# Shaping a minibinder against an Archaeoglobi metal-binding protein

The target is a metal-binding protein from Archaeoglobi, or possibly one domain of it. Its binding site is mostly helical, a surface of leucines and aromatic rings bordered by charged side chains and a loop near the N terminus.

Target sequence: MSGQFGKEELVHLHLLLFHVKKTFECYGIENEYFNEYDRLNISPVQIFRQKNEHQEAIFKLCMGIMKAMGKEREAEELCKSLKRLAMVRATY

The binder has 64 residues and lays two helices across this site.

Starting sequence: MSRSLREQFRELYRQAVELYEEIQREIESGGPPNPDLEAKFEELADLLVQLVIIIIAAEAEDDD

Structure prediction before any mutation:
Amino acid sequence: MSGQFGKEELVHLHLLLFHVKKTFECYGIENEYFNEYDRLNISPVQIFRQKNEHQEAIFKLCMGIMKAMGKEREAEELCKSLKRLAMVRATY
Amino acid sequence: MSRSLREQFRELYRQAVELYEEIQREIESGGPPNPDLEAKFEELADLLVQLVIIIIAAEAEDDD
């Protein structure tokens, strides 16, 4: 809940990513990350959701978009960077 | 410094929205798929990734 930079910007980014996902779906693009996003049951319009919930949705959408663009190596590198940051914050 | 990240985010977000809107205008025009549209999608994806990285960096600063 803290961190003014987080929630409003996250909701806006989440919404934009969601629209990009919908555009790819109109072209018939499917992938595991978009399916995982759907399973989260987190919508950009659920502004009452916590910041970390929107972040998780954002990460899944971002990975799916990267995969749809054929950038799997870059997606893997981003995923490793995100895991390192999450691990540092979680494991102190 | 955190204001600098916020300014970077806002600028990149604005660029991403403009590019997304350009893409949607091309799609709505009903033109055939073309390499220019693919390049715009690729450019948009790069902007979105940068935005995600900025969000994570800002989170690390705020938690400190």

All structures and effects here are computed rather than measured, with each outcome resting on how a structure prediction model scores the interface. Every step applies mutations to the running best, which at first is the starting binder.

## Step 1: F9H+Y13L+A16Y

What happens when F9H+Y13L+A16Y rearranges the aromatic rings of the first helix? Binding is predicted to weaken greatly. Binder F9 originally lies against target F5, E9 and L13, binder Y13 covers target H12 and L16, and binder A16 grazes that same leucine. The mutant cannot be placed reliably, so lost nonpolar contact and crowding by the new tyrosine are only possible explanations.

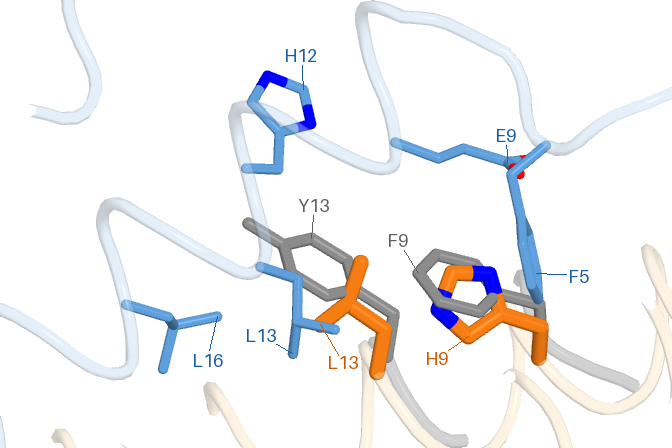
F9H+Y13L near target F5, H12, L13 and L16, with old side chains in gray, new ones in orange and target residues in blue. These views use one predicted model apiece and draw its polar contacts as dashes; only those that persist from model to model count as bonds in the text.

## Step 2: E42R+D46E+L48H+E59Y

How does the second helix respond to E42R+D46E+L48H+E59Y? The result is far inferior by the score. Beforehand, binder E42 and D46 form salt bridges with target K71, binder E59 pairs with target K51, and binder L48 meets target L16 and L17. No dependable complex emerges afterward. Reversing one charge, removing another and putting a polar ring among leucines could each contribute.

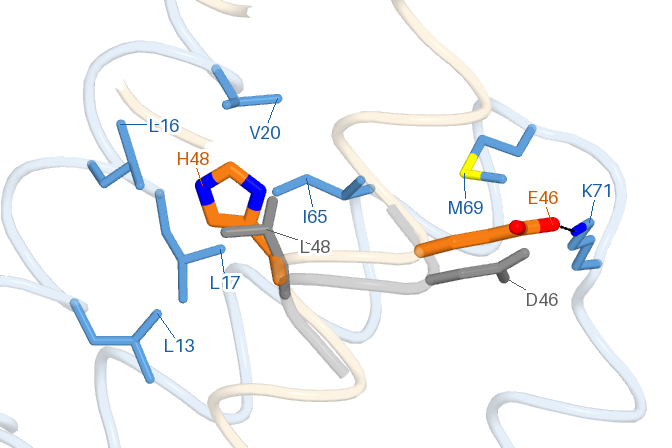
L48H+D46E with target L16, L17, M69 and K71.

## Step 3: D62A

Does D62A, near the binder's C terminus, make a difference? Predicted binding is essentially unchanged. The aspartate has no lasting partner, and although alanine rests against target Q4, that small contact appears to add little. The starting design remains the running best.

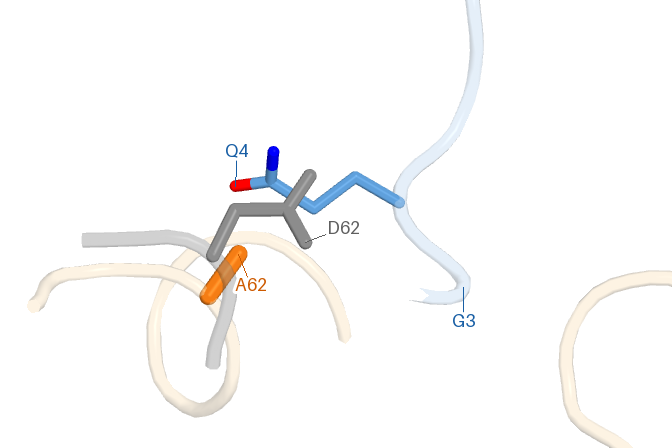
D62A beside target G3 and Q4.

## Step 4: Y20V+L48F+I53F+I56L

What comes of reshaping the hydrophobic face with Y20V+L48F+I53F+I56L? It is predicted to impair binding severely. Binder F48 reaches beyond target L16 and L17 to L13, V20 and I65, and binder F53 settles against target L78. However, position 20 gives up target H19 and V20, position 56 loses target F59, and binder Q24 loses its hydrogen bond to target T23. The larger rings may gain contact at the expense of the overall fit.

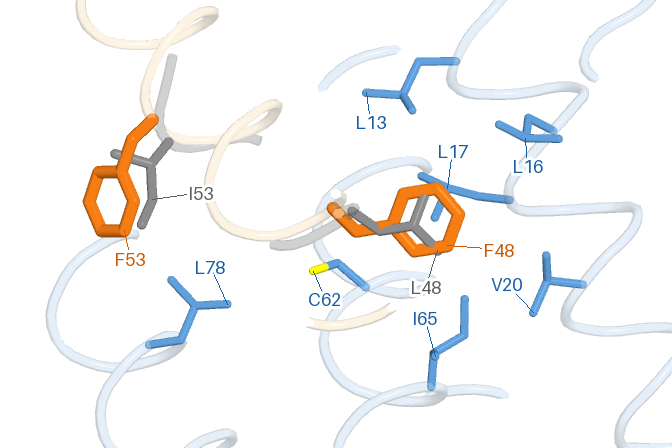
L48F+I53F among target L13, L16, L17, V20, I65 and L78.

## Step 5: S2A+E42S+I55V+D62A

And if side chains shrink, as in S2A+E42S+I55V+D62A? This is predicted to strengthen binding, and it becomes the running best. Binder V55 keeps the isoleucine's contact with target L10 and adds target F5. Binder S42 offers target K71 a hydrogen bond in place of a salt bridge, while neither new alanine has a steady partner. Since D62A alone is neutral, positions 42 and 55 are the likelier contributors, though their effects cannot be separated.

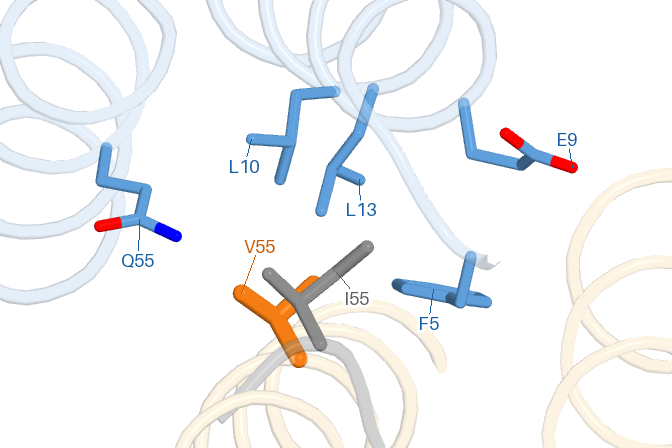
I55V with target F5, L10 and L13.

## Step 6: R6T+I27V+F41L+I56Y

Where does R6T+I27V+F41L+I56Y lead? By the score it is about level with the running best, and it is set aside. Binder T6 lacks the arginine's salt bridge to target E9, and binder L41 retains only target F24 and M69. Binder Y56 trades target F59 and S81 for Q55 and L85. Target Y27 still meets position 27 and gains binder P33 and L37, so gains and losses may cancel.

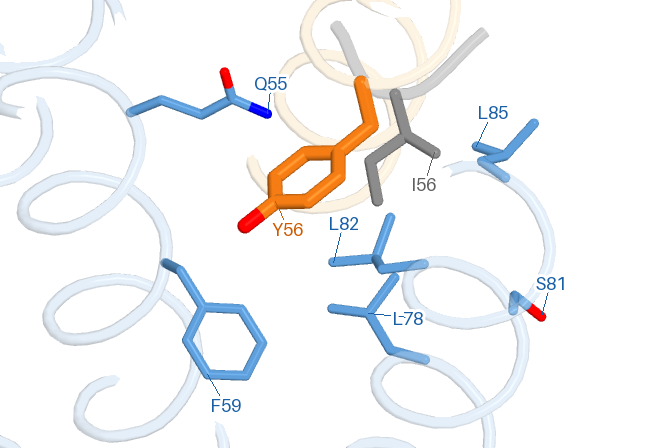
I56Y near target Q55, F59, L82 and L85.

## Step 7: F41M+L48V+A60I

What does F41M+L48V+A60I do along the second helix? It is predicted to improve binding, and all three mutations are carried forward. Where alanine had no stable contact, binder I60 lies against target R84 and L85. The flexible binder M41 preserves contact with target F24, Y27 and M69, while binder V48 keeps only target L17. Extending the nonpolar face toward the helix end is a plausible benefit, but no mutation is tested alone.

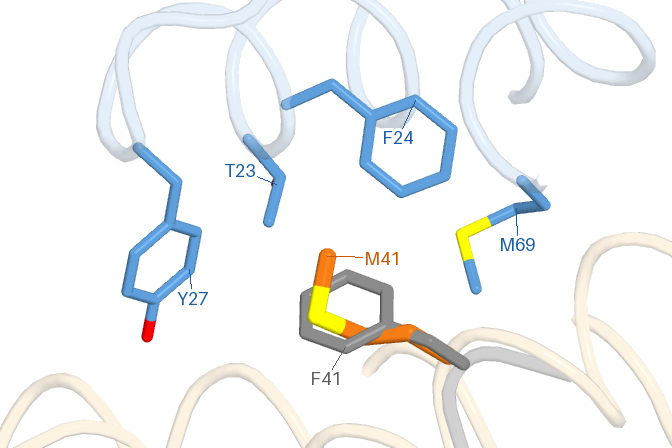
F41M with target T23, F24, Y27 and M69.

## Step 8: D63A

What follows when D63A removes a negative charge? The design is superior by the score and takes over as the running best. The aspartate touches target V88 and forms a salt bridge with target R89, whereas alanine merely brushes V88. The gain belongs to this single mutation, yet the contacts do not explain it. Alanine's greater preference for a helix is one possibility.

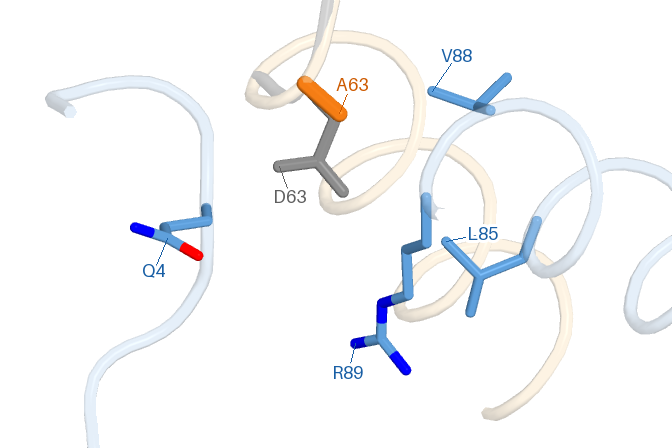
D63A near target L85, V88 and R89.

## Step 9: R6S+Q24N+I60Y

How does R6S+Q24N+I60Y fare? It is predicted to weaken binding. Binder R6 forms a salt bridge with target E9 and a hydrogen bond to the backbone of target Q4, and serine makes neither. Binder N24 keeps the hydrogen bond to target T23, while binder Y60 leaves target R84 and reaches A86 and R89. The lost arginine contacts may outweigh what the tyrosine adds.

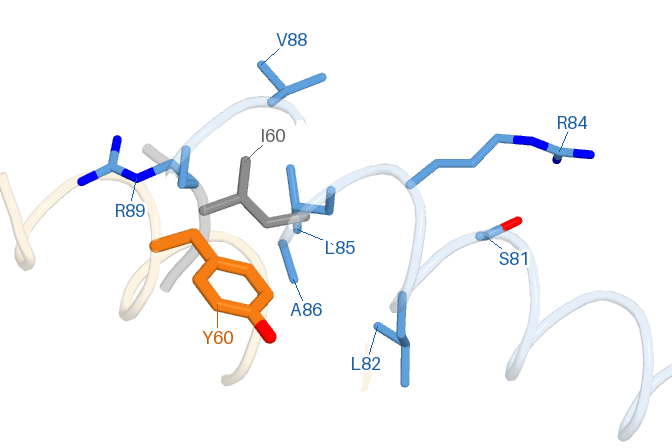
I60Y with target R84, L85, A86 and R89.

## Step 10: Y13R+L47K+I53S+D64Q

Does the more polar surface of Y13R+L47K+I53S+D64Q matter? The score hardly moves, and the running best stands. Binder Y13 covers target H12 and L16, whereas arginine only skims target E9 and H12. Binder positions 47, 53 and 64 have little or no contact before or after, which may be why they tolerate these changes.

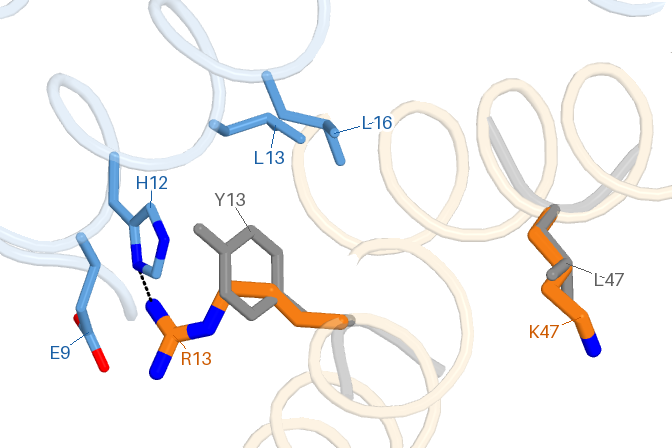
Y13R+L47K with target E9, H12, L13 and L16.

## Step 11: F9Y+M41T+D46H+E59K

What is the effect of F9Y+M41T+D46H+E59K? Predicted binding weakens sharply. Binder H46 loses the salt bridge to target K71, and binder K59 loses the one to target R89, though it still hydrogen bonds to target Q55. Binder T41 no longer reaches target M69, while binder Y9 keeps the phenylalanine's partners. Removing acids that face positive target residues is a likely cost.

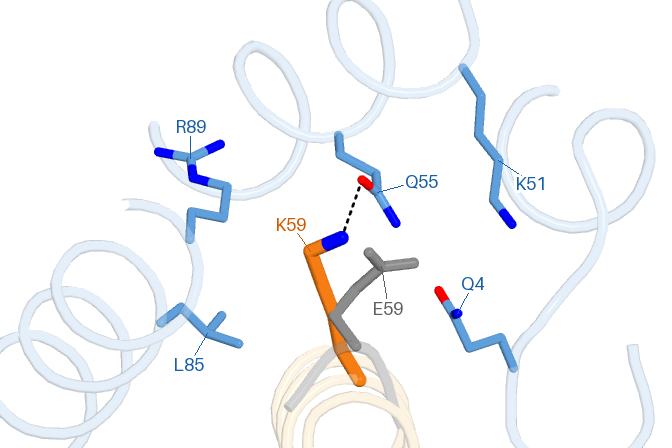
E59K among target K51, Q55, L85 and R89.

## Step 12: V48L+V49A+I53L

How does the middle of the interface take V48L+V49A+I53L? The variant roughly ties by the score and is not kept. Binder L48 adds target L16 and V20, and binder L53 engages target E77 and L78. Binder A49 holds target M66 but lets go of C62 and E74. This region seems to allow some redistribution of aliphatic bulk.

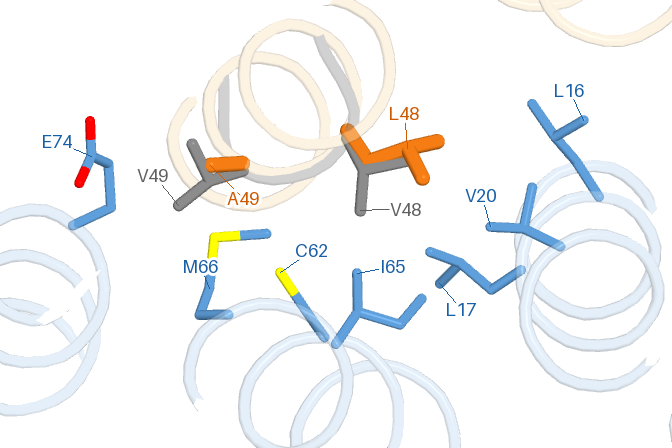
V48L+V49A with target L16, L17, V20, C62, M66 and E74.

## Step 13: A16S+D46P+E59N

What about A16S+D46P+E59N? These mutations are predicted to impair binding greatly. Binder S16, like the alanine, only grazes target L16. The salt bridges from binder positions 46 and 59 to target K71 and R89 disappear, and the shorter N59 scarcely reaches target Q55. Binder P46 touches target M69, but proline lacks a backbone hydrogen bond donor and may distort the helix.

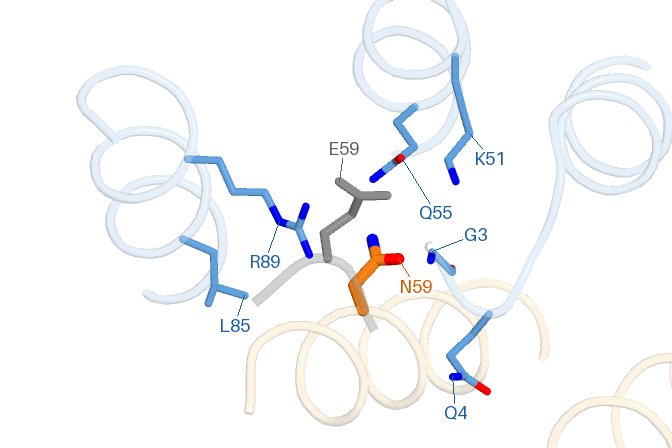
E59N near target Q4, K51, Q55 and R89.

## Step 14: Y20R+I53P+V55L+I60V

Which way does Y20R+I53P+V55L+I60V move the design? By the score it is far inferior. Binder R20 gains a hydrogen bond to target T23 but leaves target L16, binder L55 shifts off target F5, and binder V60 retains only a faint contact with target L85. Binder P53 has no steady partner, and its neighbor V52 loses target I58 and F59, as might happen if proline disturbs the helix.

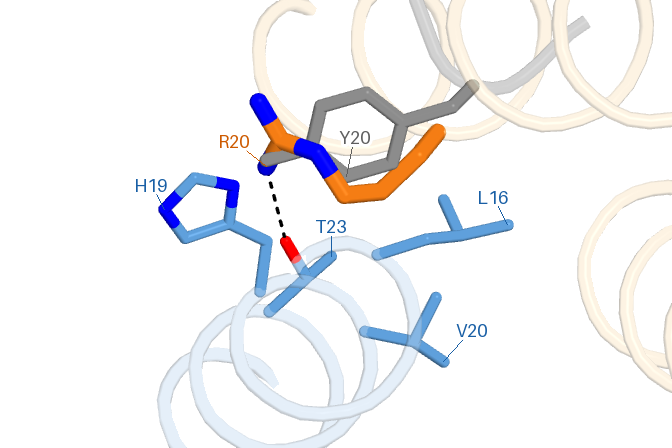
Y20R with target L16, H19, V20 and T23.

## Step 15: L5V+M41E+E59Y+A63Y

What results from L5V+M41E+E59Y+A63Y? Binding is predicted to be much weaker. Binder L5 and A63 make only glancing contacts beforehand, but M41 lies against target T23, F24 and M69, and binder E59 bonds with target Q55 and R89. The mutant's placement is too uncertain to give new contacts. A charge in a nonpolar patch and a missing salt bridge are both reasonable suspects.

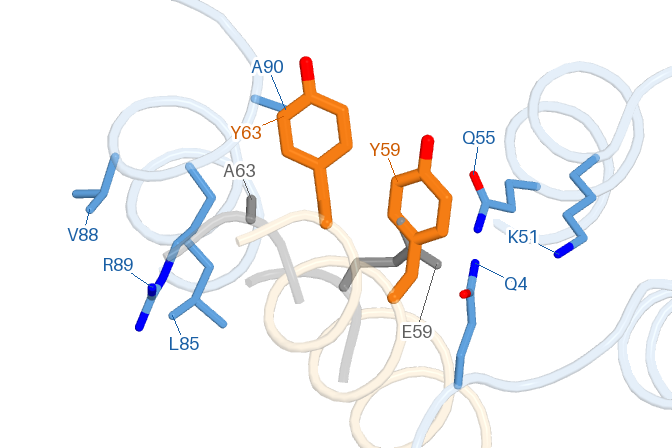
E59Y+A63Y with target K51, Q55, V88 and R89.

## Step 16: V49A+V52I+I54H+I56Y

How does V49A+V52I+I54H+I56Y compare with the running best? It is inferior by the score. Binder I52 adds target L82, but binder A49 loses target C62 and E74, and binder H54 largely withdraws from target F5. Binder Y56 moves from target F59 toward Q55, which loses its hydrogen bond to binder E59. V49A and I56Y each appeared in neutral steps, so the cost may lie in the other two mutations or in the combination.

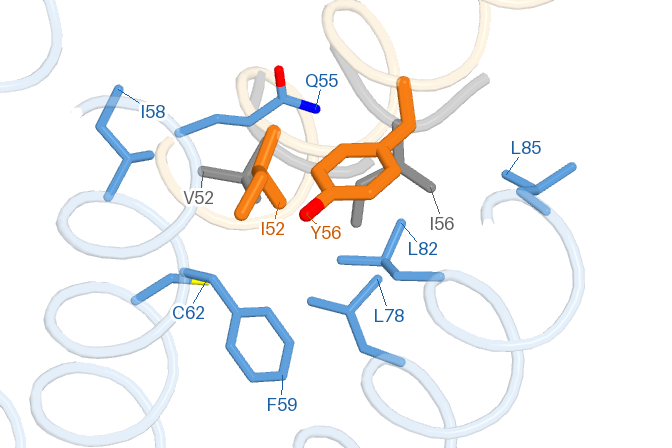
V52I+I56Y among target Q55, I58, F59, C62 and L82.

## Step 17: P33Y+I56A+I60Q

What does P33Y+I56A+I60Q bring? It is predicted to weaken binding substantially. In the binder's loop, Y33 makes fuller contact with target Y27 than proline does. Binder A56, however, loses target F59, S81 and L82, and binder Q60 leaves target R84 and only brushes L85. The two isoleucines probably cover a surface that the new loop contact cannot make up for.

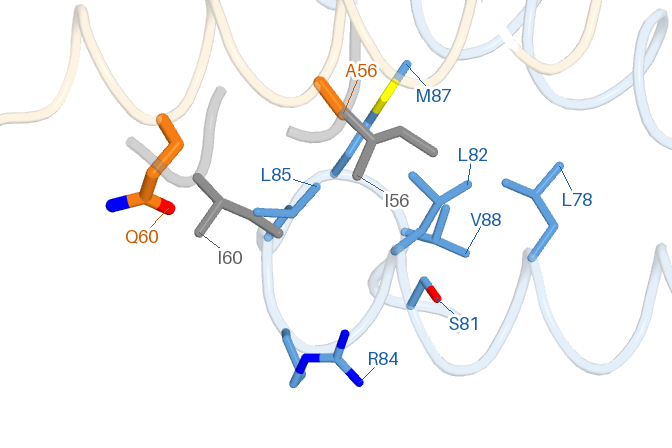
I56A+I60Q with target S81, L82, R84 and L85.

## Step 18: Y20L+N34K+L51M+D64Q

What happens with Y20L+N34K+L51M+D64Q? Binding is predicted to improve, making this the running best. Binder L20 exchanges target L16 for V20 and T23 while keeping H19. Nearby, binder L37 meets target Y27 and binder E38 hydrogen bonds to it. Binder M51 stays on target L13, and binder K34 and Q64 make little or no contact. The smaller residue at position 20 may let this end settle closer, though its effect is not isolated.

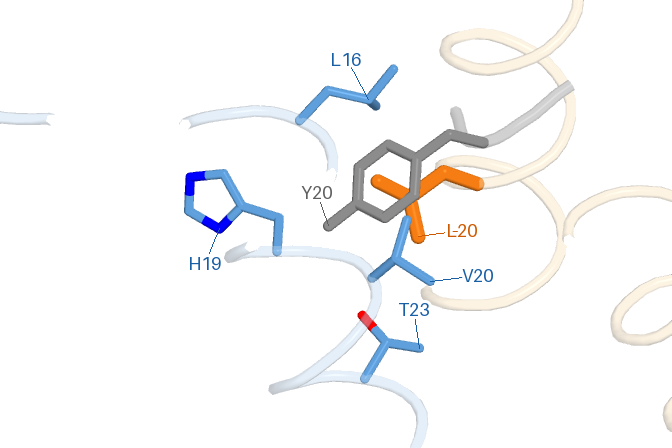
Y20L beside target L16, H19, V20 and T23.

## Step 19: L37I

Does moving a side chain's branch point with L37I change anything? Predicted binding stays about the same, so leucine remains. Both isomers rest against target Y27, suggesting that this contact is indifferent to which of the two shapes it gets.

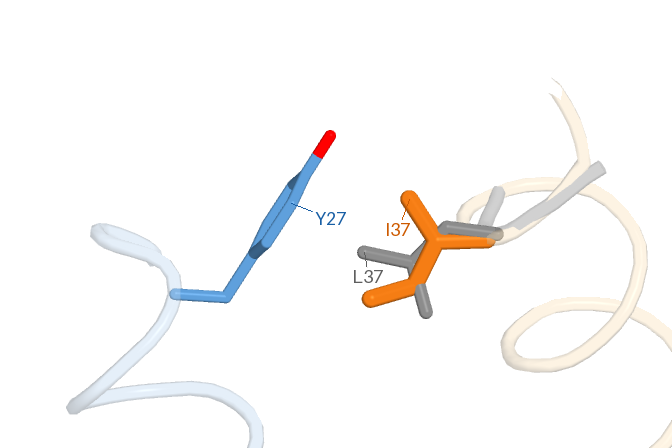
L37I next to target Y27.

## The resulting design

The overall best is the design from step 18, which is far superior to the start by the score and has a confidently predicted interface. It carries S2A+Y20L+N34K+F41M+E42S+L48V+L51M+I55V+A60I+D62A+D63A+D64Q.

Final sequence: MARSLREQFRELYRQAVELLEEIQREIESGGPPKPDLEAKMSELADLVVQMVIIVIAAEIEAAQ

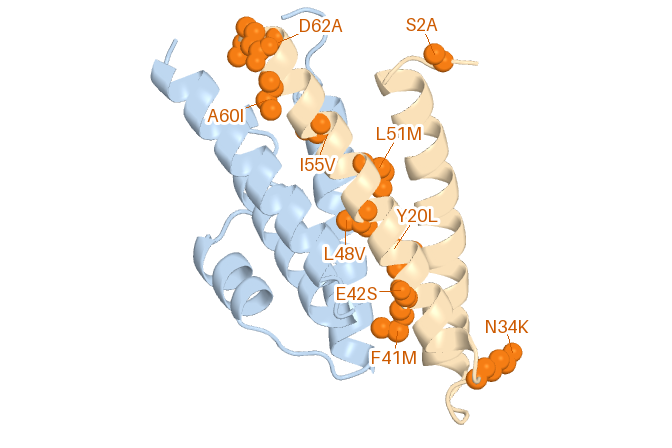
The whole final complex, with the target in pale blue, the binder in pale orange and side chains that differ from the start as orange spheres.

## What this target wants from a binder

The predictions favor a long, mainly aliphatic face on the second helix. Binder M41 fits target F24, Y27 and M69, and the binder's valines at 48, 49, 52 and 55 meet target L17, M66, F59 and L10, respectively. Binder I56 and I60 extend that face over target L82 and L85. On the first helix, the favored design places aromatic F9 against target F5 and L13, and a leucine at position 20 against target H19, V20 and T23.

Around this core, the predictions favor complementary charges: binder R6 for target E9, binder D46 for target K71, and binder E59 for target K51 and R89. Every step that replaces E59 is far inferior by the score, although other mutations always accompany it. A salt bridge is not automatically an asset, since alanine is preferred to aspartate at binder position 63.

The predictions argue against proline within the second helix, polar residues at binder positions 41 and 48, and stripping nonpolar bulk from 56 and 60 together. Larger aromatic rings offer no dependable gain, even when they touch more of the target. These cautions come from combined mutations, so they apply more firmly to the pattern than to any one residue.